Editing an antibody Fv against an Ekhidna response regulator

The target was a response regulator receiver domain-containing protein from Ekhidna: MSESKPSLIYLDDEEINLILFREMFKNDFDIFTTTSPHDAIDYVKSNNLDFILTDQLMPIMTGVEFLKELRDGEVAPDSMKVIISGFTQEGEVDSALETKLIDSFVSKPWSYQNLKELLLSRV

The starting Fv, with heavy chain (HC) and light chain (LC) each numbered sequentially: VH: EVQLVQSGAEVKKPGSSVKVSCKASGGDFRFSAISWVRQAPGQGLEWMGVILPINGTTNYAQKFQGRVTITADESTSTAYMELSSLRSEDTAVYYCARRDLTLSRSALAYWGQGTLVTVSS VL: NFMLTQPHSVSESPGKTVTISCTRSSGNFYRYIVQWYQQRPGSAPTTVIYEKNKRFSGVPDRFSGSIDSSSNSASLTISGLKTEDEADYYCQSRDSSSNRIVFGGGTKLTVL

Co-folded model of the target and the binder:
């Protein structure tokens, strides 16, 4: 009997966050990380992912804008979508929660236990 | 309760190297970013580079690329900065600064007391 | 790559309000984190404001930070100036694509 780890992508323009996330969660998830929204879109189109995690404040495209592009392209409709940001909820993020563009918002820095529980509670 | 304690002042000759230590206490050393910042007399703050102790990843300012080496020892919770081919212009106070990436207030650096390095012939 | 430009010095009387500006040469501040540090003579820098407008633990509420998107600048505002506020103040941001830290040139605040 074999079990595969749940799969996720984490998009964040700060490579330090990607490195720390991967090291922290590598035993819990099958993880892809990228700083590029375009590479993230390509990866999500080519892979079935359980979770899509993104930073909100990024230079080319916000996390909300990235997730809207996925939704408009009908990409990954069943994946759990989470914004991780160093800022508390703002108008754009609040609207994304209200319209169900995202399932949850997580503050940086994240807690290992709280983030793991959030993601794994989604069956 | 996060503290960074640096090694003592040093006097060096041009062309030599210096290695400054920065011992961290409190927080989780593995899940931090340790930056080195210097300040020449009467001048502003100048970022030199960063290390992520969890996997040893470094990034250096272009000005110091090839002369600076930043390392970390998880077993002693200590970061090191070595600057080679010293010149008189390298006379400065050298600070380590920590960004703790796992705590709710960790977007902020904690600073060591500074280490004066004097380069004179 | 970008630069952060600060005035060289500012001065103001005790009890008054001062604003220290930090102008970013490229990229929009509202999409980037900005920090503010205080450095008293002979001491290491300490954090005053992080994430553009949040006060670090122990910092009085007379210190505040803000962003003005129309001028692409960040500001540190100190109201009710005290003589102990006399220090050098540095803004700091990051270059997201390279994870590099950039400091402003610093502003010397004199309280007369």
């Amino acid at each position: 009997m074999s079990e595969s780890k749940p799969s996720l992508i984490y998009l964040d323009d700060e490579e330090i966050n990607l490195i720390l996330f991967r090291e922290m969660f590598k035993n819990d998830f099958d993880i892809f990380t990228t700083t590029s929204p375009h590479d993230a879109i390509d990866y999500v189109k080519s892979n079935n992912l359980d979770f899509i995690l993104t930073d909100q404040l990024m230079p080319i495209m916000t996390g909300v804008e990235f997730l809207k592009e996925l939704r408009d392209g009908e990409v990954a409709p069943d994946s759990m979508k989470v914004i991780i940001s160093g800022f508390t909820q703002e108008g754009e993020v609040d609207s994304a929660l209200e319209t169900k563009l995202i399932d949850s918002f997580v503050s940086k820095p994240w807690s290992y236990q709280n983030l793991k529980e959030l993601l794994l509670s989604r069956v | 309760e996060v503290q960074l304690v640096q090694s003592g002042a040093e006097v060096k000759k041009p062309g030599s190297s210096v290695k400054v230590s920065c011992k961290a206490s409190g927080g989780d050393f593995r899940f931090s970013a340790i930056s080195w910042v210097r300040q020449a007399p009467g001048q502003g703050l100048e970022w030199m580079g960063v290390i992520l102790p969890i996997n040893g990843t470094t990034n250096y300012a272009q000005k110091f690329q090839g002369r600076v080496t930043i390392t970390a020892d998880e077993s002693t919770s200590t970061a090191y900065m070595e600057l080679s081919s010293l010149r008189s212009e390298d006379t400065a106070v050298y600070y380590c600064a920590r960004r703790d990436l796992t705590l709710s207030r960790s977007a902020l650096a904690y600073w060591g007391q500074g280490t004066l390095v004097t380069v004179s012939s | 790559n970008f630069m952060l430009t600060q005035p060289h010095s500012v001065s103001e009387s005790p009890g008054k309000t001062v604003t220290i500006s930090c102008t970013r040469s490229s990229g929009n501040f509202y999409r980037y984190i900005v920090q503010w540090y205080q450095q008293r003579p002979g001491s290491a820098p300490t954090t005053v404001i992080y994430e553009k407008n949040k006060r670090f633990s122990g910092v009085p509420d007379r210190f505040s930070g803000s962003i003005d998107s129309s001028s692409n600048s960040a500001s540190l505002t100190i109201s009710g100036l005290k003589t102990e506020d006399e220090a050098d103040y540095y803004c700091q941001s990051r270059d997201s694509s390279s994870n590099r830290i950039v400091f402003g040139g610093g502003t010397k605040l004199t309280v007369l």

All structures and verdicts on binding here came from computation, not experiment.

The first design put phenylalanine in place of HC Leu101 and histidine in place of HC Arg105, and predicted binding improved. The leucine had rested on target Leu20, while the larger ring also reached Ile16. The histidine lay against target Lys108, where the arginine had lacked any steady partner. LC Asn99 stopped packing against target Glu15. Neither edit could be credited alone, and both were carried forward.

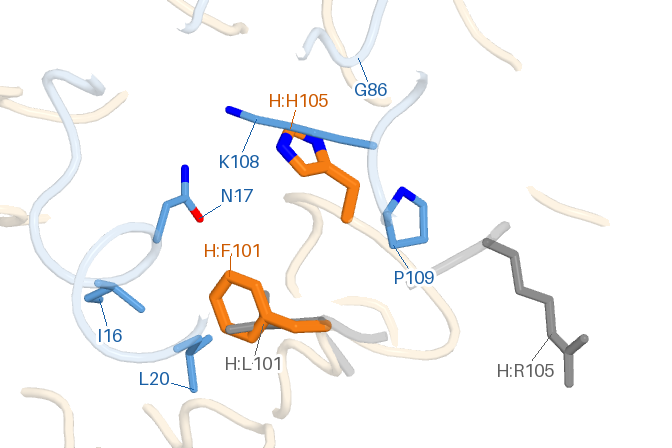
Phenylalanine at HC 101 and histidine at HC 105 (old side chains gray, new orange), with target Ile16, Leu20 and Lys108 in blue. Each close-up shows one of several predicted models, with close polar atoms joined by dashes; the text counts only contacts that most of the models share.

Tyrosine in place of HC Arg99 reduced predicted binding. The tyrosine touched target Ile16 and hydrogen-bonded to Asn17, but gave up the arginine's salt bridge with Glu14. In this setting the charge pair was apparently worth more, and the arginine stayed.

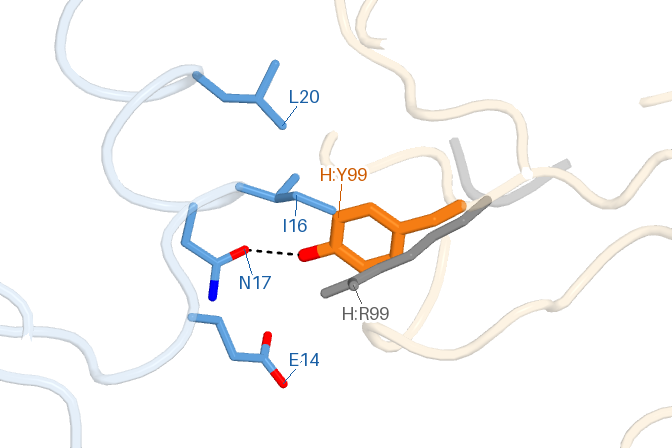
Tyrosine in place of HC Arg99, with target Glu14, Ile16 and Asn17.

With leucine back in place of HC Phe101 and asparagine in place of LC Arg94, predicted binding was reduced. The leucine kept the ring's contacts with target Ile16 and Leu20. The short, neutral asparagine, however, only grazed target Glu14, whereas the arginine had formed salt bridges with both Asp13 and Glu14. That loss was the likelier cause, and neither edit was kept.

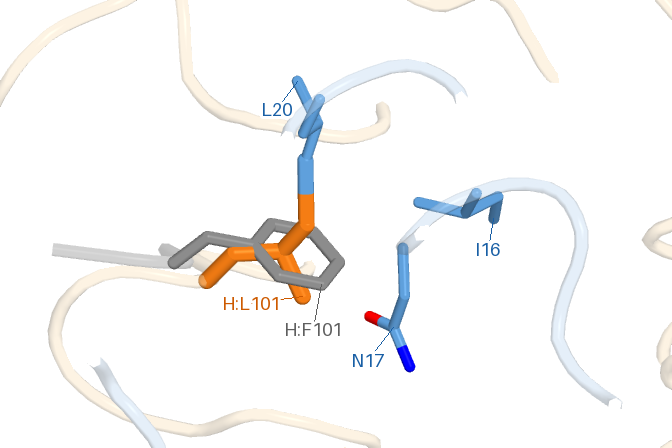
Leucine in place of HC Phe101, with target Ile16, Asn17 and Leu20.

Leucine in place of HC Thr102, together with tryptophan in place of LC Tyr32, reduced predicted binding. The leucine settled against target Pro109, which the threonine had only brushed, but the tryptophan lost the tyrosine's contact with Pro59. LC Arg31 also lost a hydrogen bond to the backbone of target Ile60, and LC Glu51 its packing against target Gly86. The bulkier ring may have fitted poorly. Both edits were dropped.

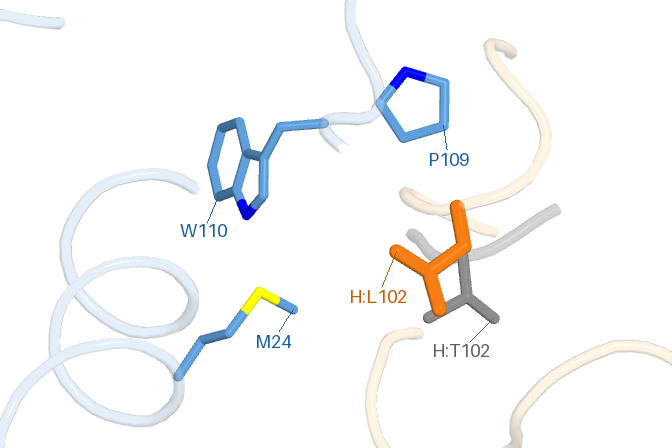
Leucine in place of HC Thr102, with target Met24, Pro109 and Trp110.

Threonine in place of LC Ser96 left predicted binding essentially unchanged. The serine had touched target Asp13 and Pro59, and the threonine touched only Asp13. Either small hydroxyl side chain seemed acceptable, and the serine remained.

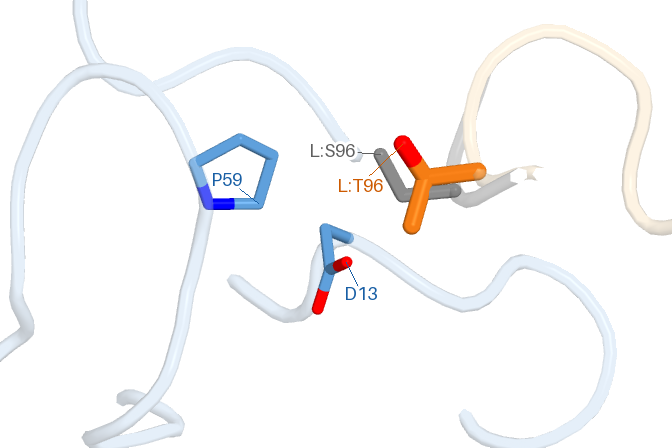
Threonine in place of LC Ser96, with target Asp13 and Pro59.

The next design had asparagine in place of HC Ile54 and tyrosine in place of LC Arg31, and its predicted binding was greatly reduced. The asparagine lost the isoleucine's contact with target Glu23. The tyrosine still lay against target Met58 and Pro59 and added Thr62, but lacked the arginine's salt bridge with Glu65 and hydrogen bond to the Ile60 backbone. Either edit or both could have been responsible, and neither was kept.

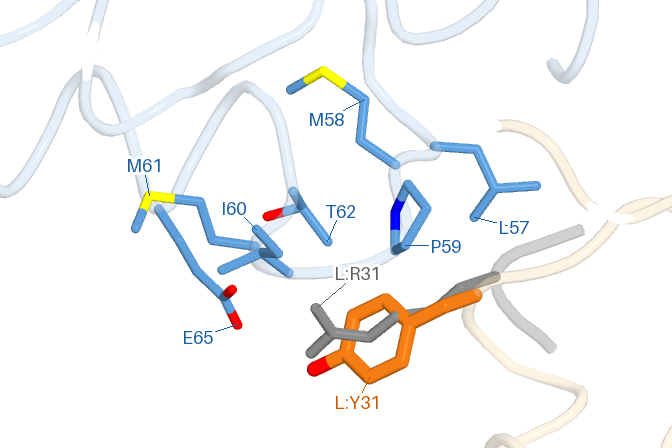
Tyrosine in place of LC Arg31, with target Met58, Pro59, Ile60, Thr62 and Glu65.

When glutamine was put in place of HC Arg99, predicted binding was reduced. The salt bridge with target Glu14 disappeared, and the glutamine found no lasting partner. HC Phe31 gained contact with target Glu23, but HC Phe101 lost target Ile16 and LC Arg31 its bond to target Ile60. As with tyrosine, the missing charge was a plausible cause, and the arginine stayed.

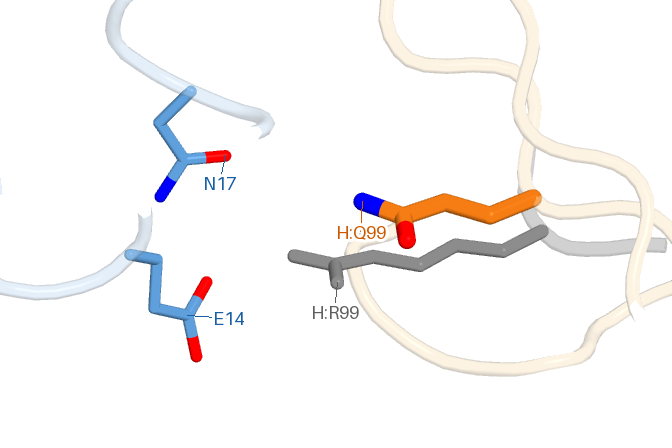
Glutamine in place of HC Arg99, with target Glu14 and Asn17.

With histidine in place of LC Tyr32, predicted binding was about unchanged. The smaller ring still rested on target Pro59, although LC Arg31 lost its bond to the target Ile60 backbone. Set beside the tryptophan design, this suggested that keeping a ring on the proline mattered more than that bond. The tyrosine was retained.

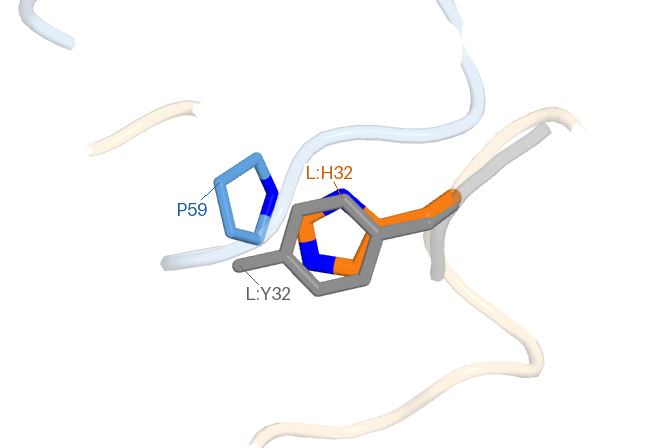
Histidine in place of LC Tyr32, with target Pro59.

Tyrosine in place of LC Ile33 and glutamine in place of LC Lys54 together improved predicted binding. The isoleucine had made no steady contact, whereas the tyrosine reached target Asp55 and Leu57 and hydrogen-bonded to Asp55 and Ser85. The glutamine kept the lysine's bond to the backbone of target Gly86 and also packed against that residue.

Elsewhere, HC Phe31, Val50 and Leu52 gained contacts with target Glu23, Ile16 and Leu20 respectively, while HC Phe101 lost target Ile16 and LC Arg31 its bond to target Ile60. The tyrosine's reach and hydroxyl offered a plausible explanation, but the edits were not tested separately. This became the best design so far.

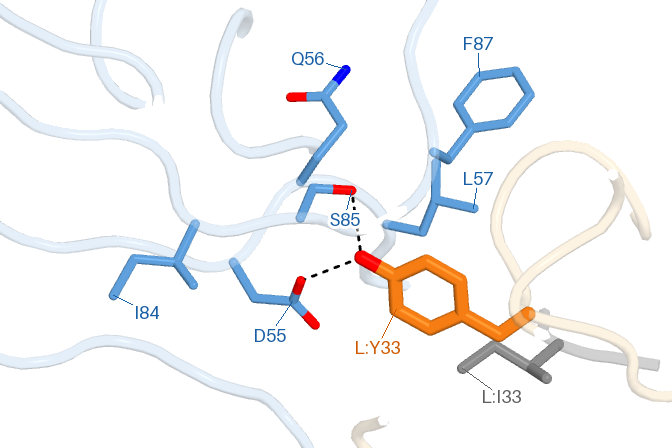
Tyrosine in place of LC Ile33, with target Asp55, Leu57 and Ser85.

Threonine then went in place of HC Ser104, and predicted binding improved. The serine had scarcely met target Lys108, but the threonine hydrogen-bonded to it through its own backbone. HC His105 left Lys108 and gained a bond to target Asn17, and HC Leu103 came away from target Pro109. The branched side chain may therefore have acted by reshaping the CDR-H3 loop. The edit was carried forward.

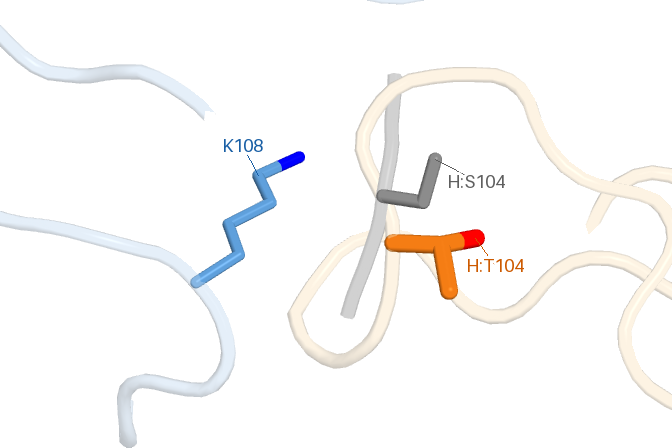
Threonine in place of HC Ser104, with target Lys108.

Glutamine in place of HC His105 reduced predicted binding. In the best design so far, the histidine hydrogen-bonded to target Asp12, Asn17 and Asp55. The glutamine kept a bond to Asp55 but traded the others for Lys108 and the Ile84 backbone, while LC Lys52 gained contact with target Phe87. The rigid ring, able to both donate and accept hydrogen bonds, seemed the better match for this polar site and was retained.

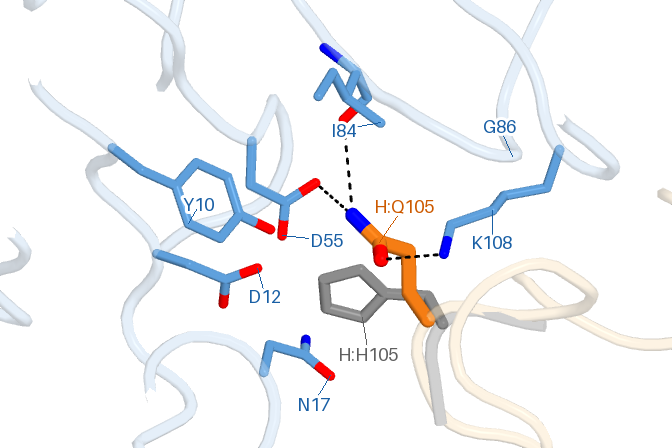
Glutamine in place of HC His105, with target Asp12, Asn17, Asp55, Ile84 and Lys108.

A design with tyrosine in place of HC Arg99 and isoleucine back in place of LC Tyr33 showed roughly unchanged predicted binding. By now the arginine had no salt bridge with target Glu14; it bonded to Asn17 and sat near the like charge of Lys108. Tyrosine at HC 99 bonded to both Asn17 and Lys108 and touched Ile16. The isoleucine kept only target Leu57, losing the bonds to Asp55, Ser85 and the Gly86 backbone. HC His105 also lost bonds to target Asp12 and Asn17 while gaining contact with Gly86.

Relief of charge repulsion may have offset these losses, a reminder that an edit's value can depend on its surroundings. Neither edit was carried forward.

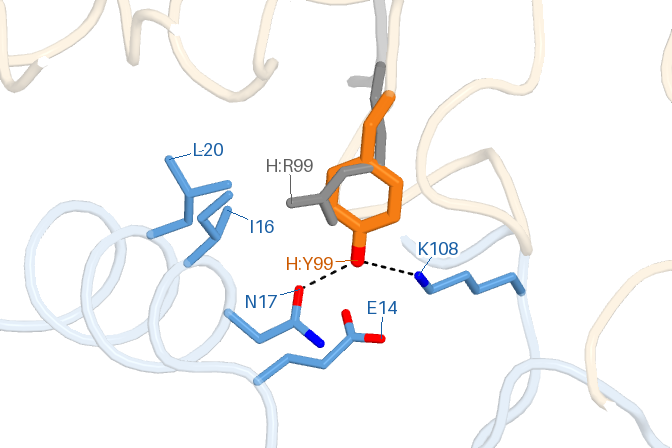
Tyrosine in place of HC Arg99, with target Glu14, Ile16, Asn17 and Lys108.

Pairing tyrosine in place of HC Leu52 with glycine in place of HC Arg99 reduced predicted binding. The leucine had spanned Ile16, Ile19 and Leu20 on a target helix, but the tyrosine touched only Ile16, and the glycine made no steady contact. HC Phe31 and Ile54 picked up target Leu20, and HC Thr102 bonded to the backbone of target Trp110, yet HC Phe101 and Thr104 lost their backbone bonds to target Lys108. Poorer helix packing, a looser loop or both could have been the cause, and the edits were dropped.

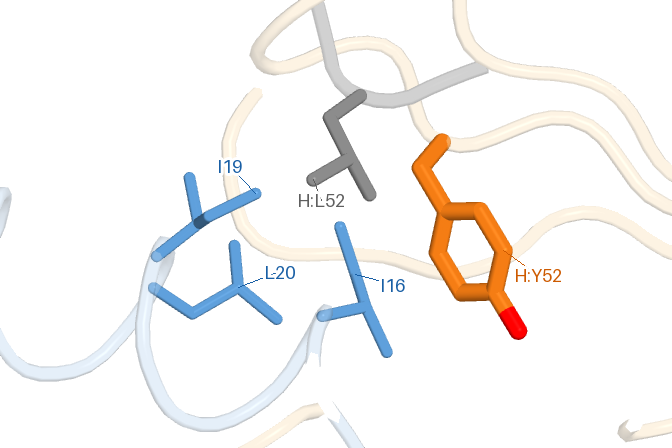
Tyrosine in place of HC Leu52, with target Ile16, Ile19 and Leu20.

With lysine in place of HC His105, predicted binding was reduced. The lysine formed salt bridges with target Asp12, Asp13 and Asp55, and gains elsewhere included one between LC Glu51 and target Lys108, so the contacts did not readily explain the result. However, the histidine's bonds to target Asn17 were gone, as were the backbone bonds from HC Phe101 and Thr104 to target Lys108 and from LC Arg31 to target Met58. These losses, or the cost of burying a charge, may have outweighed the gains. The histidine stayed.

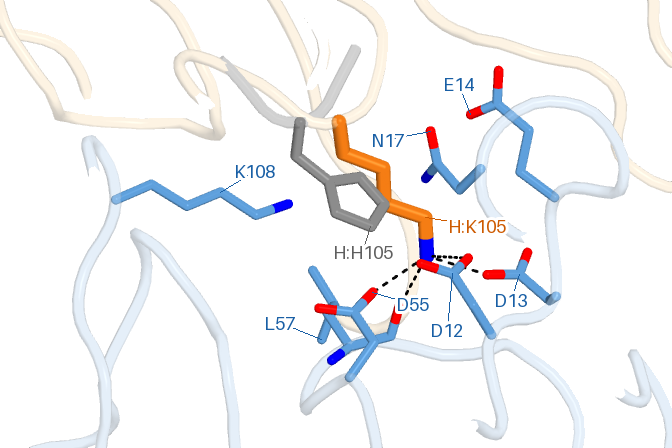
Lysine in place of HC His105, with target Asp12, Asp13, Asn17 and Asp55.

The best design overall combined HC Phe101, Thr104 and His105 with LC Tyr33 and Gln54. Its predicted binding was greatly improved over the start, and its interface was modelled with confidence.

Its sequence: VH: EVQLVQSGAEVKKPGSSVKVSCKASGGDFRFSAISWVRQAPGQGLEWMGVILPINGTTNYAQKFQGRVTITADESTSTAYMELSSLRSEDTAVYYCARRDFTLTHSALAYWGQGTLVTVSS VL: NFMLTQPHSVSESPGKTVTISCTRSSGNFYRYYVQWYQQRPGSAPTTVIYEKNQRFSGVPDRFSGSIDSSSNSASLTISGLKTEDEADYYCQSRDSSSNRIVFGGGTKLTVL

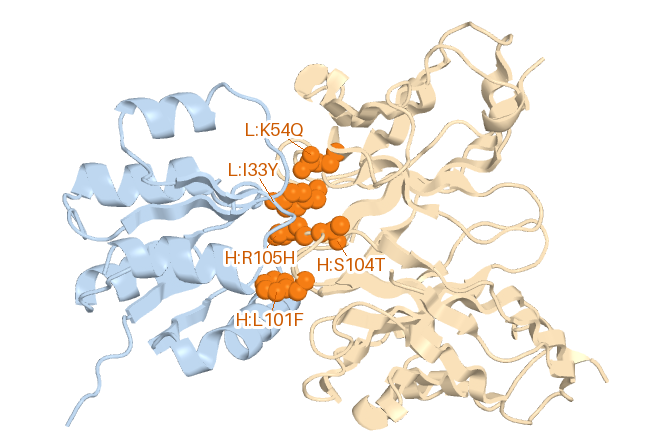
The whole final complex, with the target pale blue, the binder pale orange and side chains that differ from the start as orange spheres.

Taken together, the predictions favored hydrophobic side chains along the target helix from Ile16 to Met24, supplied by HC Phe31, Val50, Leu52, Ile54 and Phe101, the last also reaching target Trp110. They favored arginine at LC 94 for target Asp13 and Glu14 and at LC 31 for target Glu65, though each was replaced only alongside another edit. Around target Asp55 they preferred hydrogen-bonding rings, histidine at HC 105 and tyrosine at LC 33, with threonine at HC 104 presenting its backbone to target Lys108. Tyrosine or histidine served at LC 32, and serine or threonine at LC 96.

The predictions argued against glutamine or lysine at HC 105, and against removing the charge at HC 99 while it paired with target Glu14. Less certainly, because the edits came in pairs, they disfavored bulkier side chains at HC 52 and LC 32 and a short polar one at HC 54.